# Reading the interface between a minibinder and an endolysin

The target is an endolysin, or possibly one domain of it: MRLSEKGKNHIKSFEGLELRVYPDPATGGEPYTAGYGHTGGDVKPGMKVTQAMADAWFDKDIERFESGVSKLLTAPTTQNQFDAMVSLAYNIGLGNFKSSTLLRKHNEKCYSCAASQFPVWNRAAGKVMNGLTRRRNAERAMYLGQ

The starting design is a 72-residue minibinder: MSLYEKLMKELIEIAKKIKPSKLKELQKKYKLSSEVIKEVLDVVQDSGASPKGIQRKLFRIAIREARKLKSQ

Predicted structure:
Amino acid sequence: MRLSEKGKNHIKSFEGLELRVYPDPATGGEPYTAGYGHTGGDVKPGMKVTQAMADAWFDKDIERFESGVSKLLTAPTTQNQFDAMVSLAYNIGLGNFKSSTLLRKHNEKCYSCAASQFPVWNRAAGKVMNGLTRRRNAERAMYLGQ
Amino acid sequence: MSLYEKLMKELIEIAKKIKPSKLKELQKKYKLSSEVIKEVLDVVQDSGASPKGIQRKLFRIAIREARKLKSQ
């Protein structure tokens, strides 16, 4: 399965866009980043980055999460459910998603159970973050087709 | 390391662990207004972005504030 345009726009709205090339804060240089977080040797200082380039990079970069989530699904899955789970995996990582109660309940076909697990992923550095709570609630609504 | 790169690195360290004393030190060092400090905290706490997304948003703050320091 692949993200719908709605699923892509959800992720992009939280991550934000930067067309200016910026350095890795740890090195002060390489690897460089631009767009919706595209990092690699194809990003160079002074490079003109367009919206179309950022979108193409996002589509390529998200393939890992589309594929990673798809390989873990063993139950019938709607487009809305897939979009929500990819969005979650993008934010928390495929490792955390793979071991989640959310995925287990989805694969057991308890979709209401799986939906209720989105809000538990609202912490960073041991603290509840309002932005993560809001994002998880939006993803739960997406999962439920709401 | 350029001025904005130094500021970006320090803002990212603040995002990892918010310490009031470190925020005050950073505010004095880079002449950051209380509004800028609130903006940084809002990015960390309220944006809902991934760690990479937070860095991207902090980059915008860092380059803006570094430009202010160079124009003084």

All structures and binding outcomes here are computed predictions, and none comes from an assay.

Binder helix 1 rests against target Y22, P23 and P25. Helix 3 and the following loop meet the target's M129–R135 stretch and E15, while helix 4 lies across target E15–Y22 and Y36.

Each variant is compared with the reference, the best design so far, and its replacements carry forward only if it becomes the new reference. Residues belong to the binder unless marked as the target's.

## Helix 3 and its neighbors

Is the variant with K9->L, Q45->N, K52->I and R67->F worth synthesizing for tighter binding?

No, it is predicted to bind far worse. In the reference, Q45 in helix 3 leans on target M129 and forms backbone hydrogen bonds with target N130 and G131. The variant finds no reliable placement, so the responsible replacement is unknown.

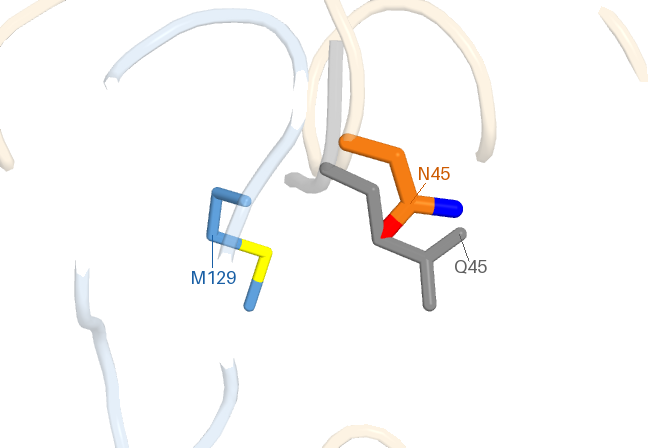
Q45->N near target M129, with the old side chain gray, the new one orange and target residues blue. Dashes in these pictures mark polar contacts in a single prediction; the text goes by what most predictions agree on, which may be fewer bonds.

Do V44->I, Q45->M, S50->T and K70->E together hurt binding?

No, predicted binding is essentially unchanged. M45 keeps glutamine's contacts, including backbone bonds that need no particular side chain. In the loop, T50 preserves the hydrogen bonds to target E15 and nestles against target Y90 and N91, without net benefit.

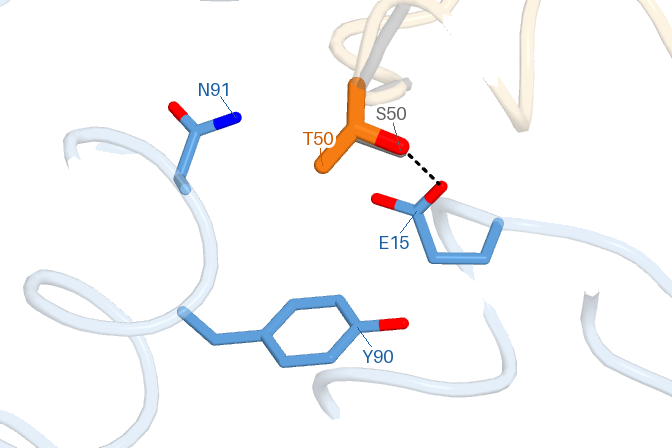
S50->T beside target E15, Y90 and N91.

## Helix 1

How would binding shift if the binder took on M8->H?

It is not expected to shift appreciably. Histidine lies against target Y22 as methionine does, suggesting that either can cover this aromatic ring.

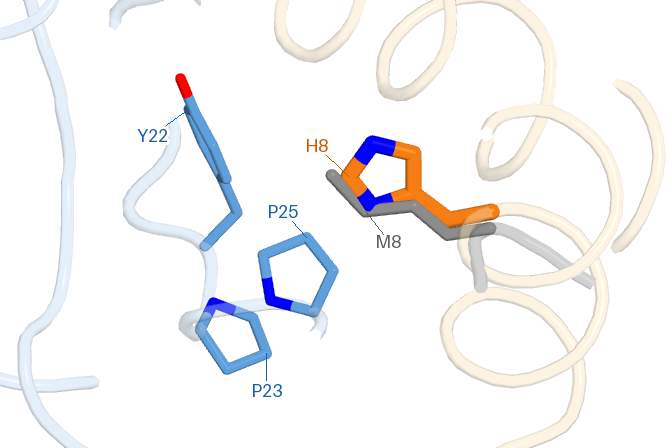
M8->H with target Y22, P23 and P25.

Is the E5->Q variant better, worse or the same as the reference?

Better, by prediction, and it becomes the reference. E5 only grazes target P23 and G28, whereas Q5 settles against the proline and hydrogen-bonds to the glycine's backbone. A neutral amide can donate a hydrogen bond where a carboxylate cannot, which plausibly explains the gain.

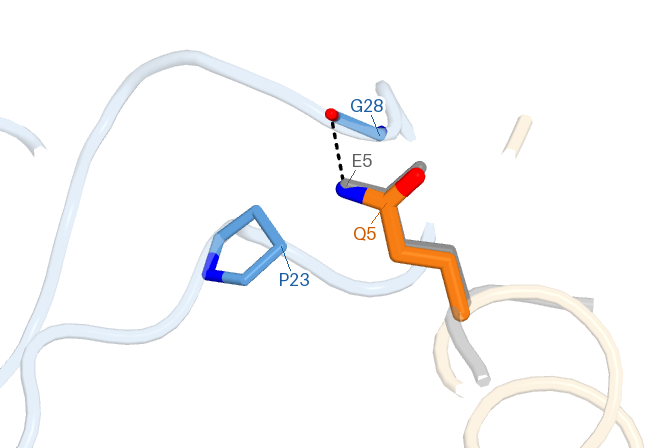
E5->Q between target P23 and G28.

## The loop and its flanking helices

Would I regret ordering D46->T, S50->N, G53->R and R67->D together?

Probably, as predicted binding gets far worse. No dependable complex emerges. In the reference, D46 bonds through its backbone to target R134, S50 bonds to target E15, and G53 in helix 4 skims that glutamate. Arginine at 53 may crowd this region, though it is not tested alone.

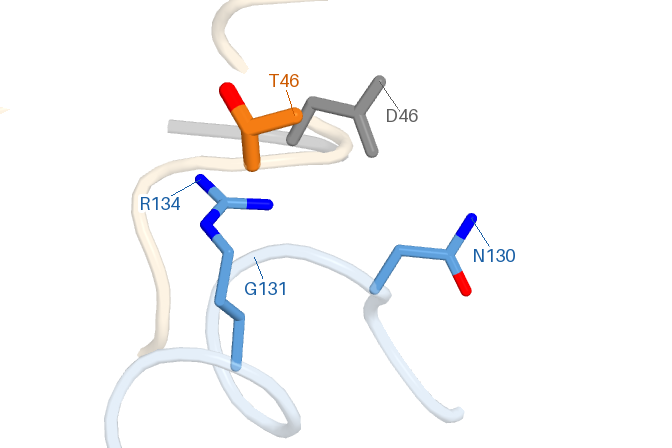
D46->T near target N130, G131 and R134, with the variant laid onto the earlier pose.

I plan to introduce I12->E, Q45->Y, S47->D and G53->R. What happens to binding?

It is predicted to fall sharply, again without a credible pose. I12 in helix 1 offers a nonpolar surface to target P25, a role glutamate probably fills poorly. Arginine at 53 is also a suspect again.

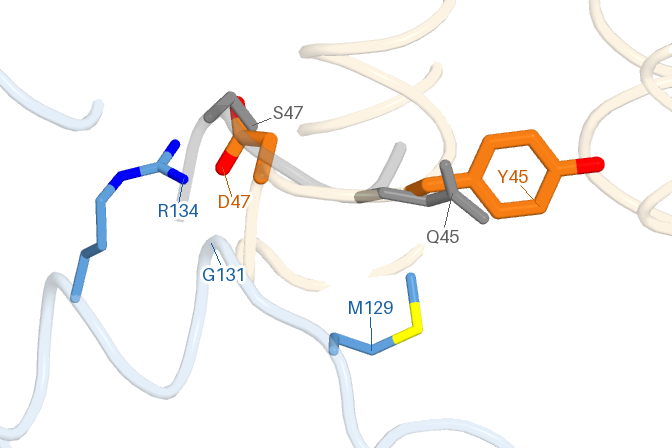
Q45->Y and S47->D near target M129, G131 and R134.

Is the variant with K16->W, D46->R, F59->D and R60->L worth making?

No, it is expected to bind far worse. W16 reaches target A124 and A125, but helix 4 gives up the phenylalanine's contact with target E18, R20 and Y22, along with R60's salt bridge to target E18. Q5 loses its hold too. The new nonpolar contacts apparently cannot compensate.

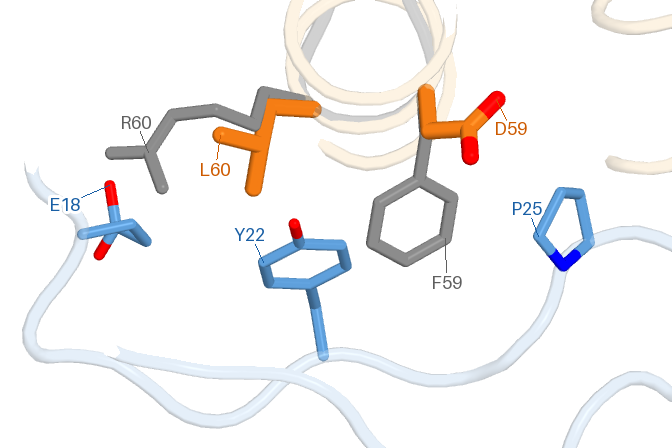
R60->L and F59->D near target E18, Y22 and P25, with the old binder laid onto the new pose.

Does combining M1->L, K16->L, D46->Q and S47->A hurt binding?

Yes, it lowers predicted binding. The replaced positions keep much the same contacts, and I18 gains target K127 and M129. However, Q5 slips off target P23 and Q45 off target M129. Removing a negative charge near target R134 may contribute.

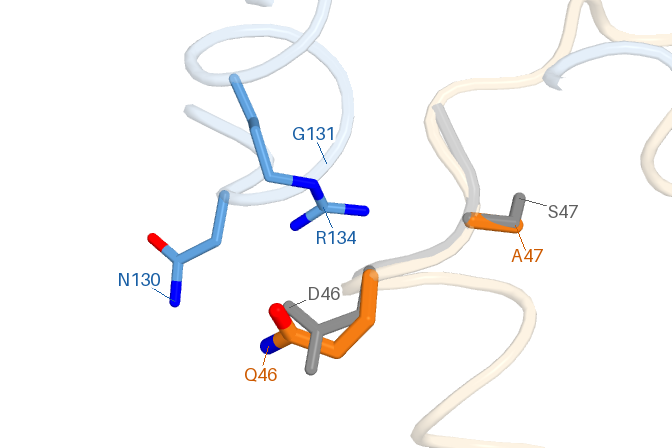
D46->Q and S47->A beside target N130, G131 and R134.

How would binding shift with M1->P, Q45->E, G53->A and F59->G?

It would likely weaken greatly. E45 gains a salt bridge to target K127 and A53 presses on target E15, but G59 has no side chain to cover target E18, R20 and Y22. Q5 also loses its contacts. The missing ring may outweigh the new charge pair.

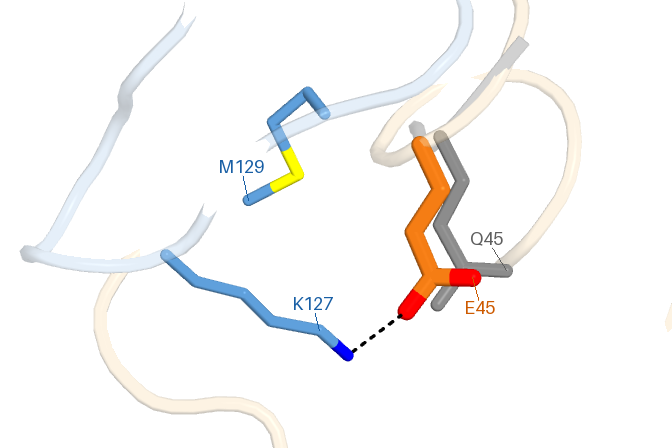
Q45->E with target K127 and M129.

## Helix 4 and the target's Y22 surface

Is R56->I better, worse or the same as the reference?

About the same, by prediction. Arginine's salt bridge to target E15 and its bonds to the target backbone disappear, leaving isoleucine against target Y22, while M8 and Q55 gain target P25. Those polar bonds may be worth little once the cost of shedding water is paid.

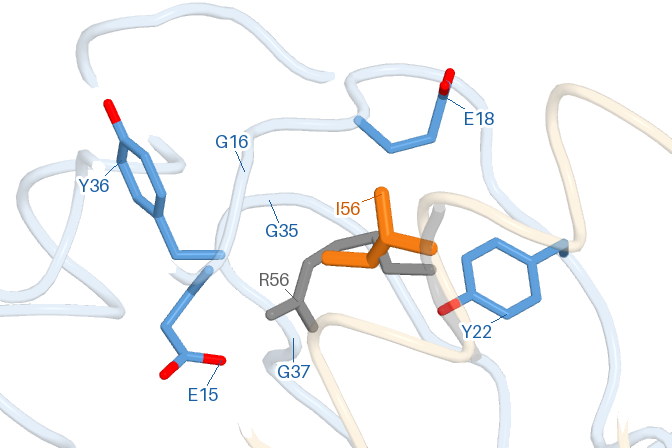
R56->I among target E15, G16, E18, Y22 and G35–G37.

Would I regret ordering K9->L, S47->P, A49->I and F59->Y together?

Probably, since computed binding is far worse and the binder has no convincing placement. Proline could distort the loop, isoleucine could crowd it, and tyrosine adds a hydroxyl to a ring already lying against the target. These possibilities cannot be separated.

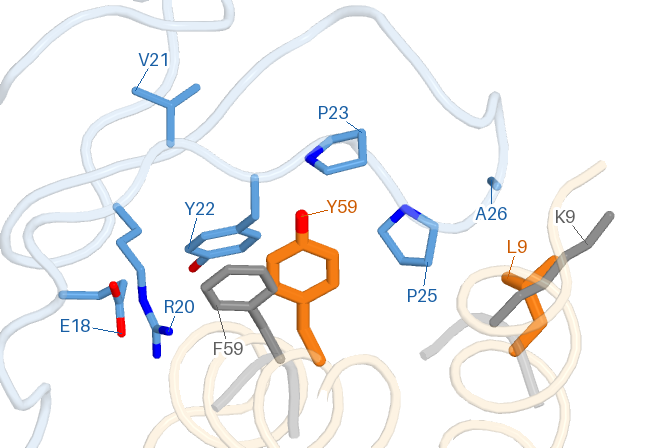
F59->Y and K9->L near target E18, R20–P23, P25 and A26.

I plan to introduce I18->V, Q55->E, R56->I and R60->A. What happens to binding?

It is predicted to increase, making this the reference. Q55 only brushes target P25, but E55 rests against it and hydrogen-bonds to target Y22. A60 surrenders the salt bridge to target E18 while removing a positive charge near target R20. R56->I is neutral alone, so the gain probably involves the other replacements.

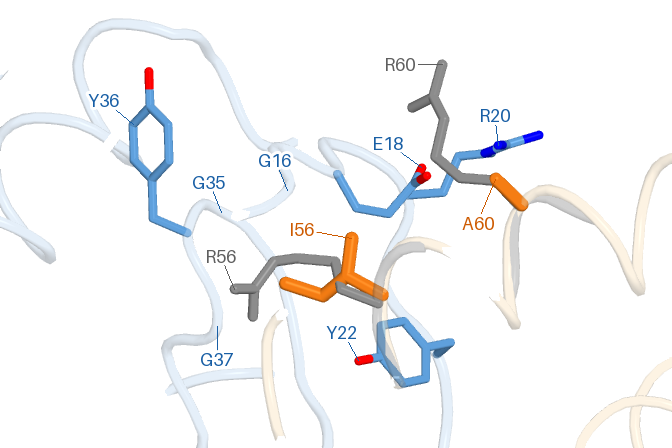
R56->I and R60->A near target G16, E18, R20, Y22 and G35–G37.

Is the variant with I12->V, K52->R, E55->Y and F59->L worth synthesizing?

No, it is predicted to bind far worse, with no trustworthy pose. Helix 4's hydrogen bonds from K52 to target T39 and from E55 to target Y22 are both at stake, as is the ring at 59. The cause remains unresolved.

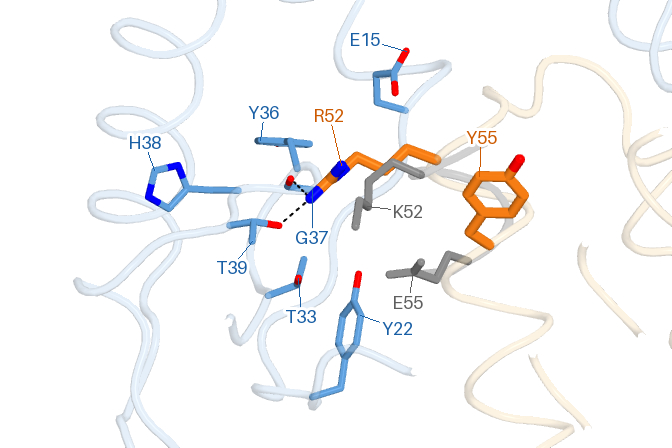
K52->R and E55->Y near target E15, Y22, T33 and Y36–T39.

Do M8->H, I12->V, K19->D and I56->Q together hurt binding?

No, they improve predicted binding, and this variant becomes the reference. Q56 keeps isoleucine's contact with target Y22, adds target E18, and hydrogen-bonds to the backbone of target G16, G35 and G37. An amide suits such exposed backbone, although its contribution is not isolated. H8 and V12 retain their predecessors' contacts, D19 makes no lasting one, and V18 gains a backbone bond to target K127.

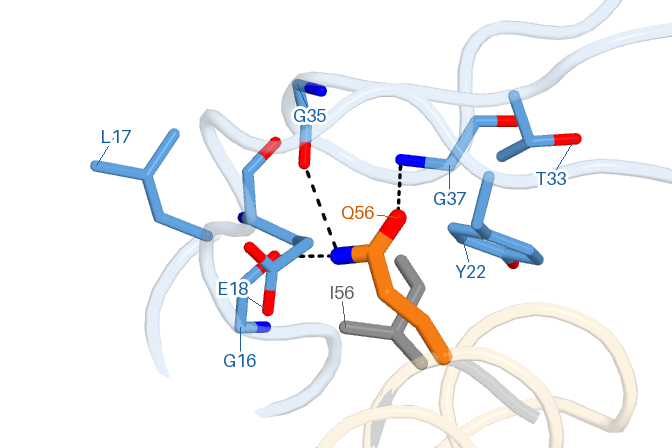
I56->Q among target G16–E18, Y22, T33, G35 and G37.

How would binding shift with A60->M?

It would likely weaken. Alanine lightly touches target E18 and R20, while the longer methionine finds no stable partner. That small difference does not fully explain the decline.

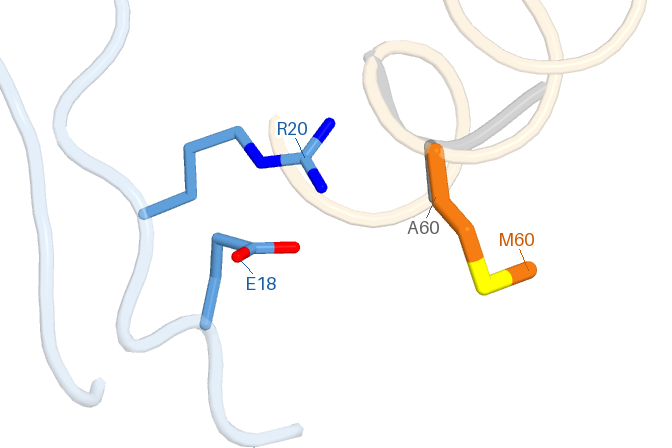
A60->M beside target E18 and R20.

## The loop and helix 4 together

Is the variant with K16->E, S47->F, G53->A and K57->E better, worse or the same?

Far worse, by prediction, and its placement is unreliable. S47 lies near target F14 and G131, where a ring may not fit, and E57 would bring negative charge near target E15. Neither explanation is tested alone.

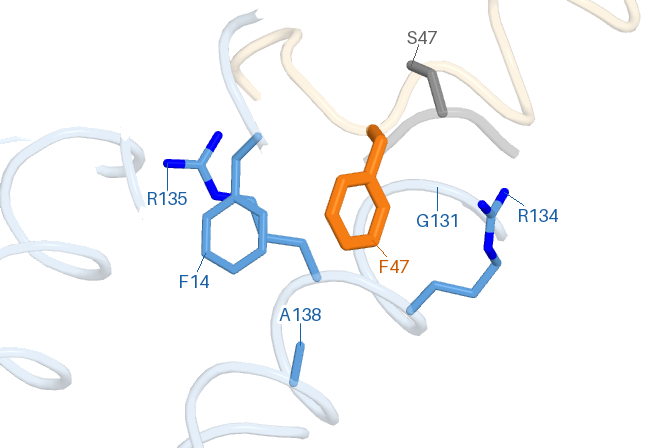
S47->F near target F14, G131, R134, R135 and A138.

Would I regret ordering H8->F, V36->I, G53->A and Q56->R together?

Probably, because predicted binding gets far worse. F8 keeps histidine's partners. R56 regains the salt bridge to target E15 but lacks glutamine's bonds to target G35 and G37, and E55 loses its bond to target Y22. A53 presses on target E15, possibly displacing helix 4.

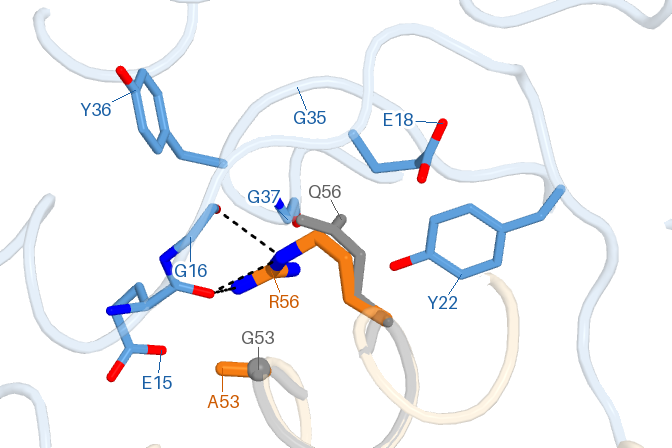
Q56->R and G53->A among target E15, G16, E18, Y22 and G35–G37.

I plan to introduce G48->Y. What happens to binding?

It is predicted to drop steeply, and no reliable complex forms. This loop glycine bonds through its backbone to target R135. Tyrosine probably lacks room there or disfavors the backbone shape the loop needs.

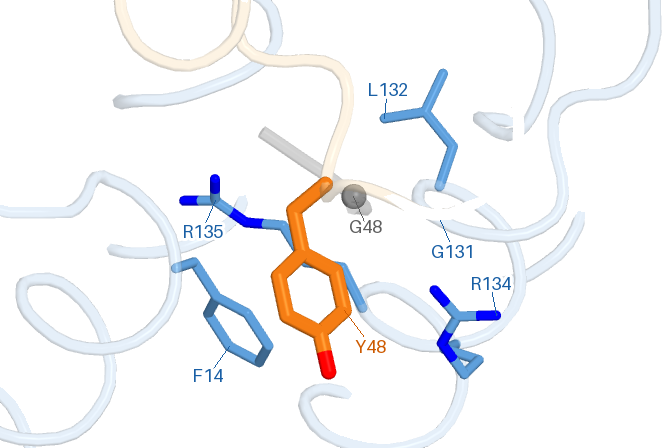
G48->Y among target F14, G131, L132, R134 and R135.

Is the variant with K17->W, V18->E, Q56->V and F59->K worth making?

No, it is expected to bind far worse. E18 loses valine's hold on target K127, V56 cannot make glutamine's hydrogen bonds, and K59 retains only target Y22, while W17 finds no lasting partner. The losses probably add up.

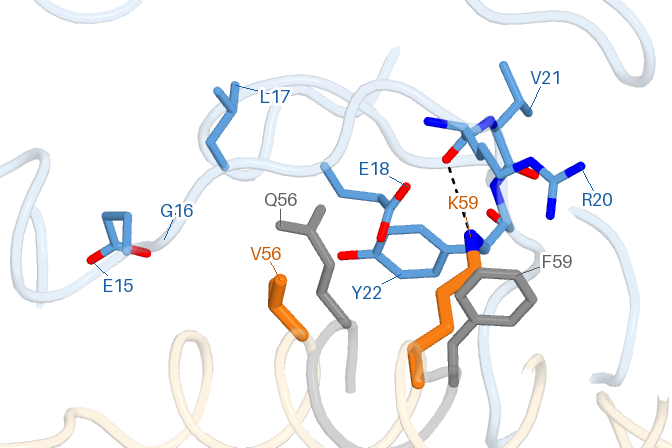
Q56->V and F59->K near target E15–E18 and R20–Y22.

## What this target wants from a binder

The best design carries E5->Q, M8->H, I12->V, I18->V, K19->D, Q55->E, R56->Q and R60->A. It is predicted to bind far better than the start, with a confidently modelled interface.

Its sequence is: MSLYQKLHKELVEIAKKVDPSKLKELQKKYKLSSEVIKEVLDVVQDSGASPKGIEQKLFAIAIREARKLKSQ

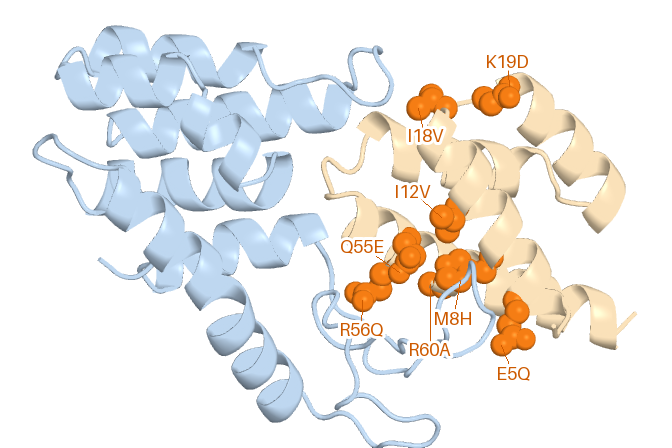
The final complex, with the target pale blue, the binder pale orange and side chains that differ from the start as orange spheres.

On helix 1, the predictions favor glutamine at 5 for target P23 and G28, with Y4, histidine or methionine at 8, and a nonpolar residue at 12 covering target Y22, P23 and P25. Nearby, V18 contacts target K127 and M129.

Around helix 3 and the loop, they favor preserving the backbone bonds to target N130, G131, R134 and R135. That suggests glutamine or methionine at 45, aspartate at 46, glycine at 48, and serine or threonine at 50 for target E15.

On helix 4, they favor K52 for target T39, E55 for target Y22, a neutral amide at 56 for the target's backbone, and phenylalanine at 59 across target E18, R20 and Y22.

The clearest things to avoid are tyrosine at 48 and methionine in place of alanine at 60. Every variant replacing S47, G53 or F59 also fares worse, though always alongside other replacements. Overall, the predictions favor a compact loop and well-placed hydrogen bonds over added bulk or extra salt bridges.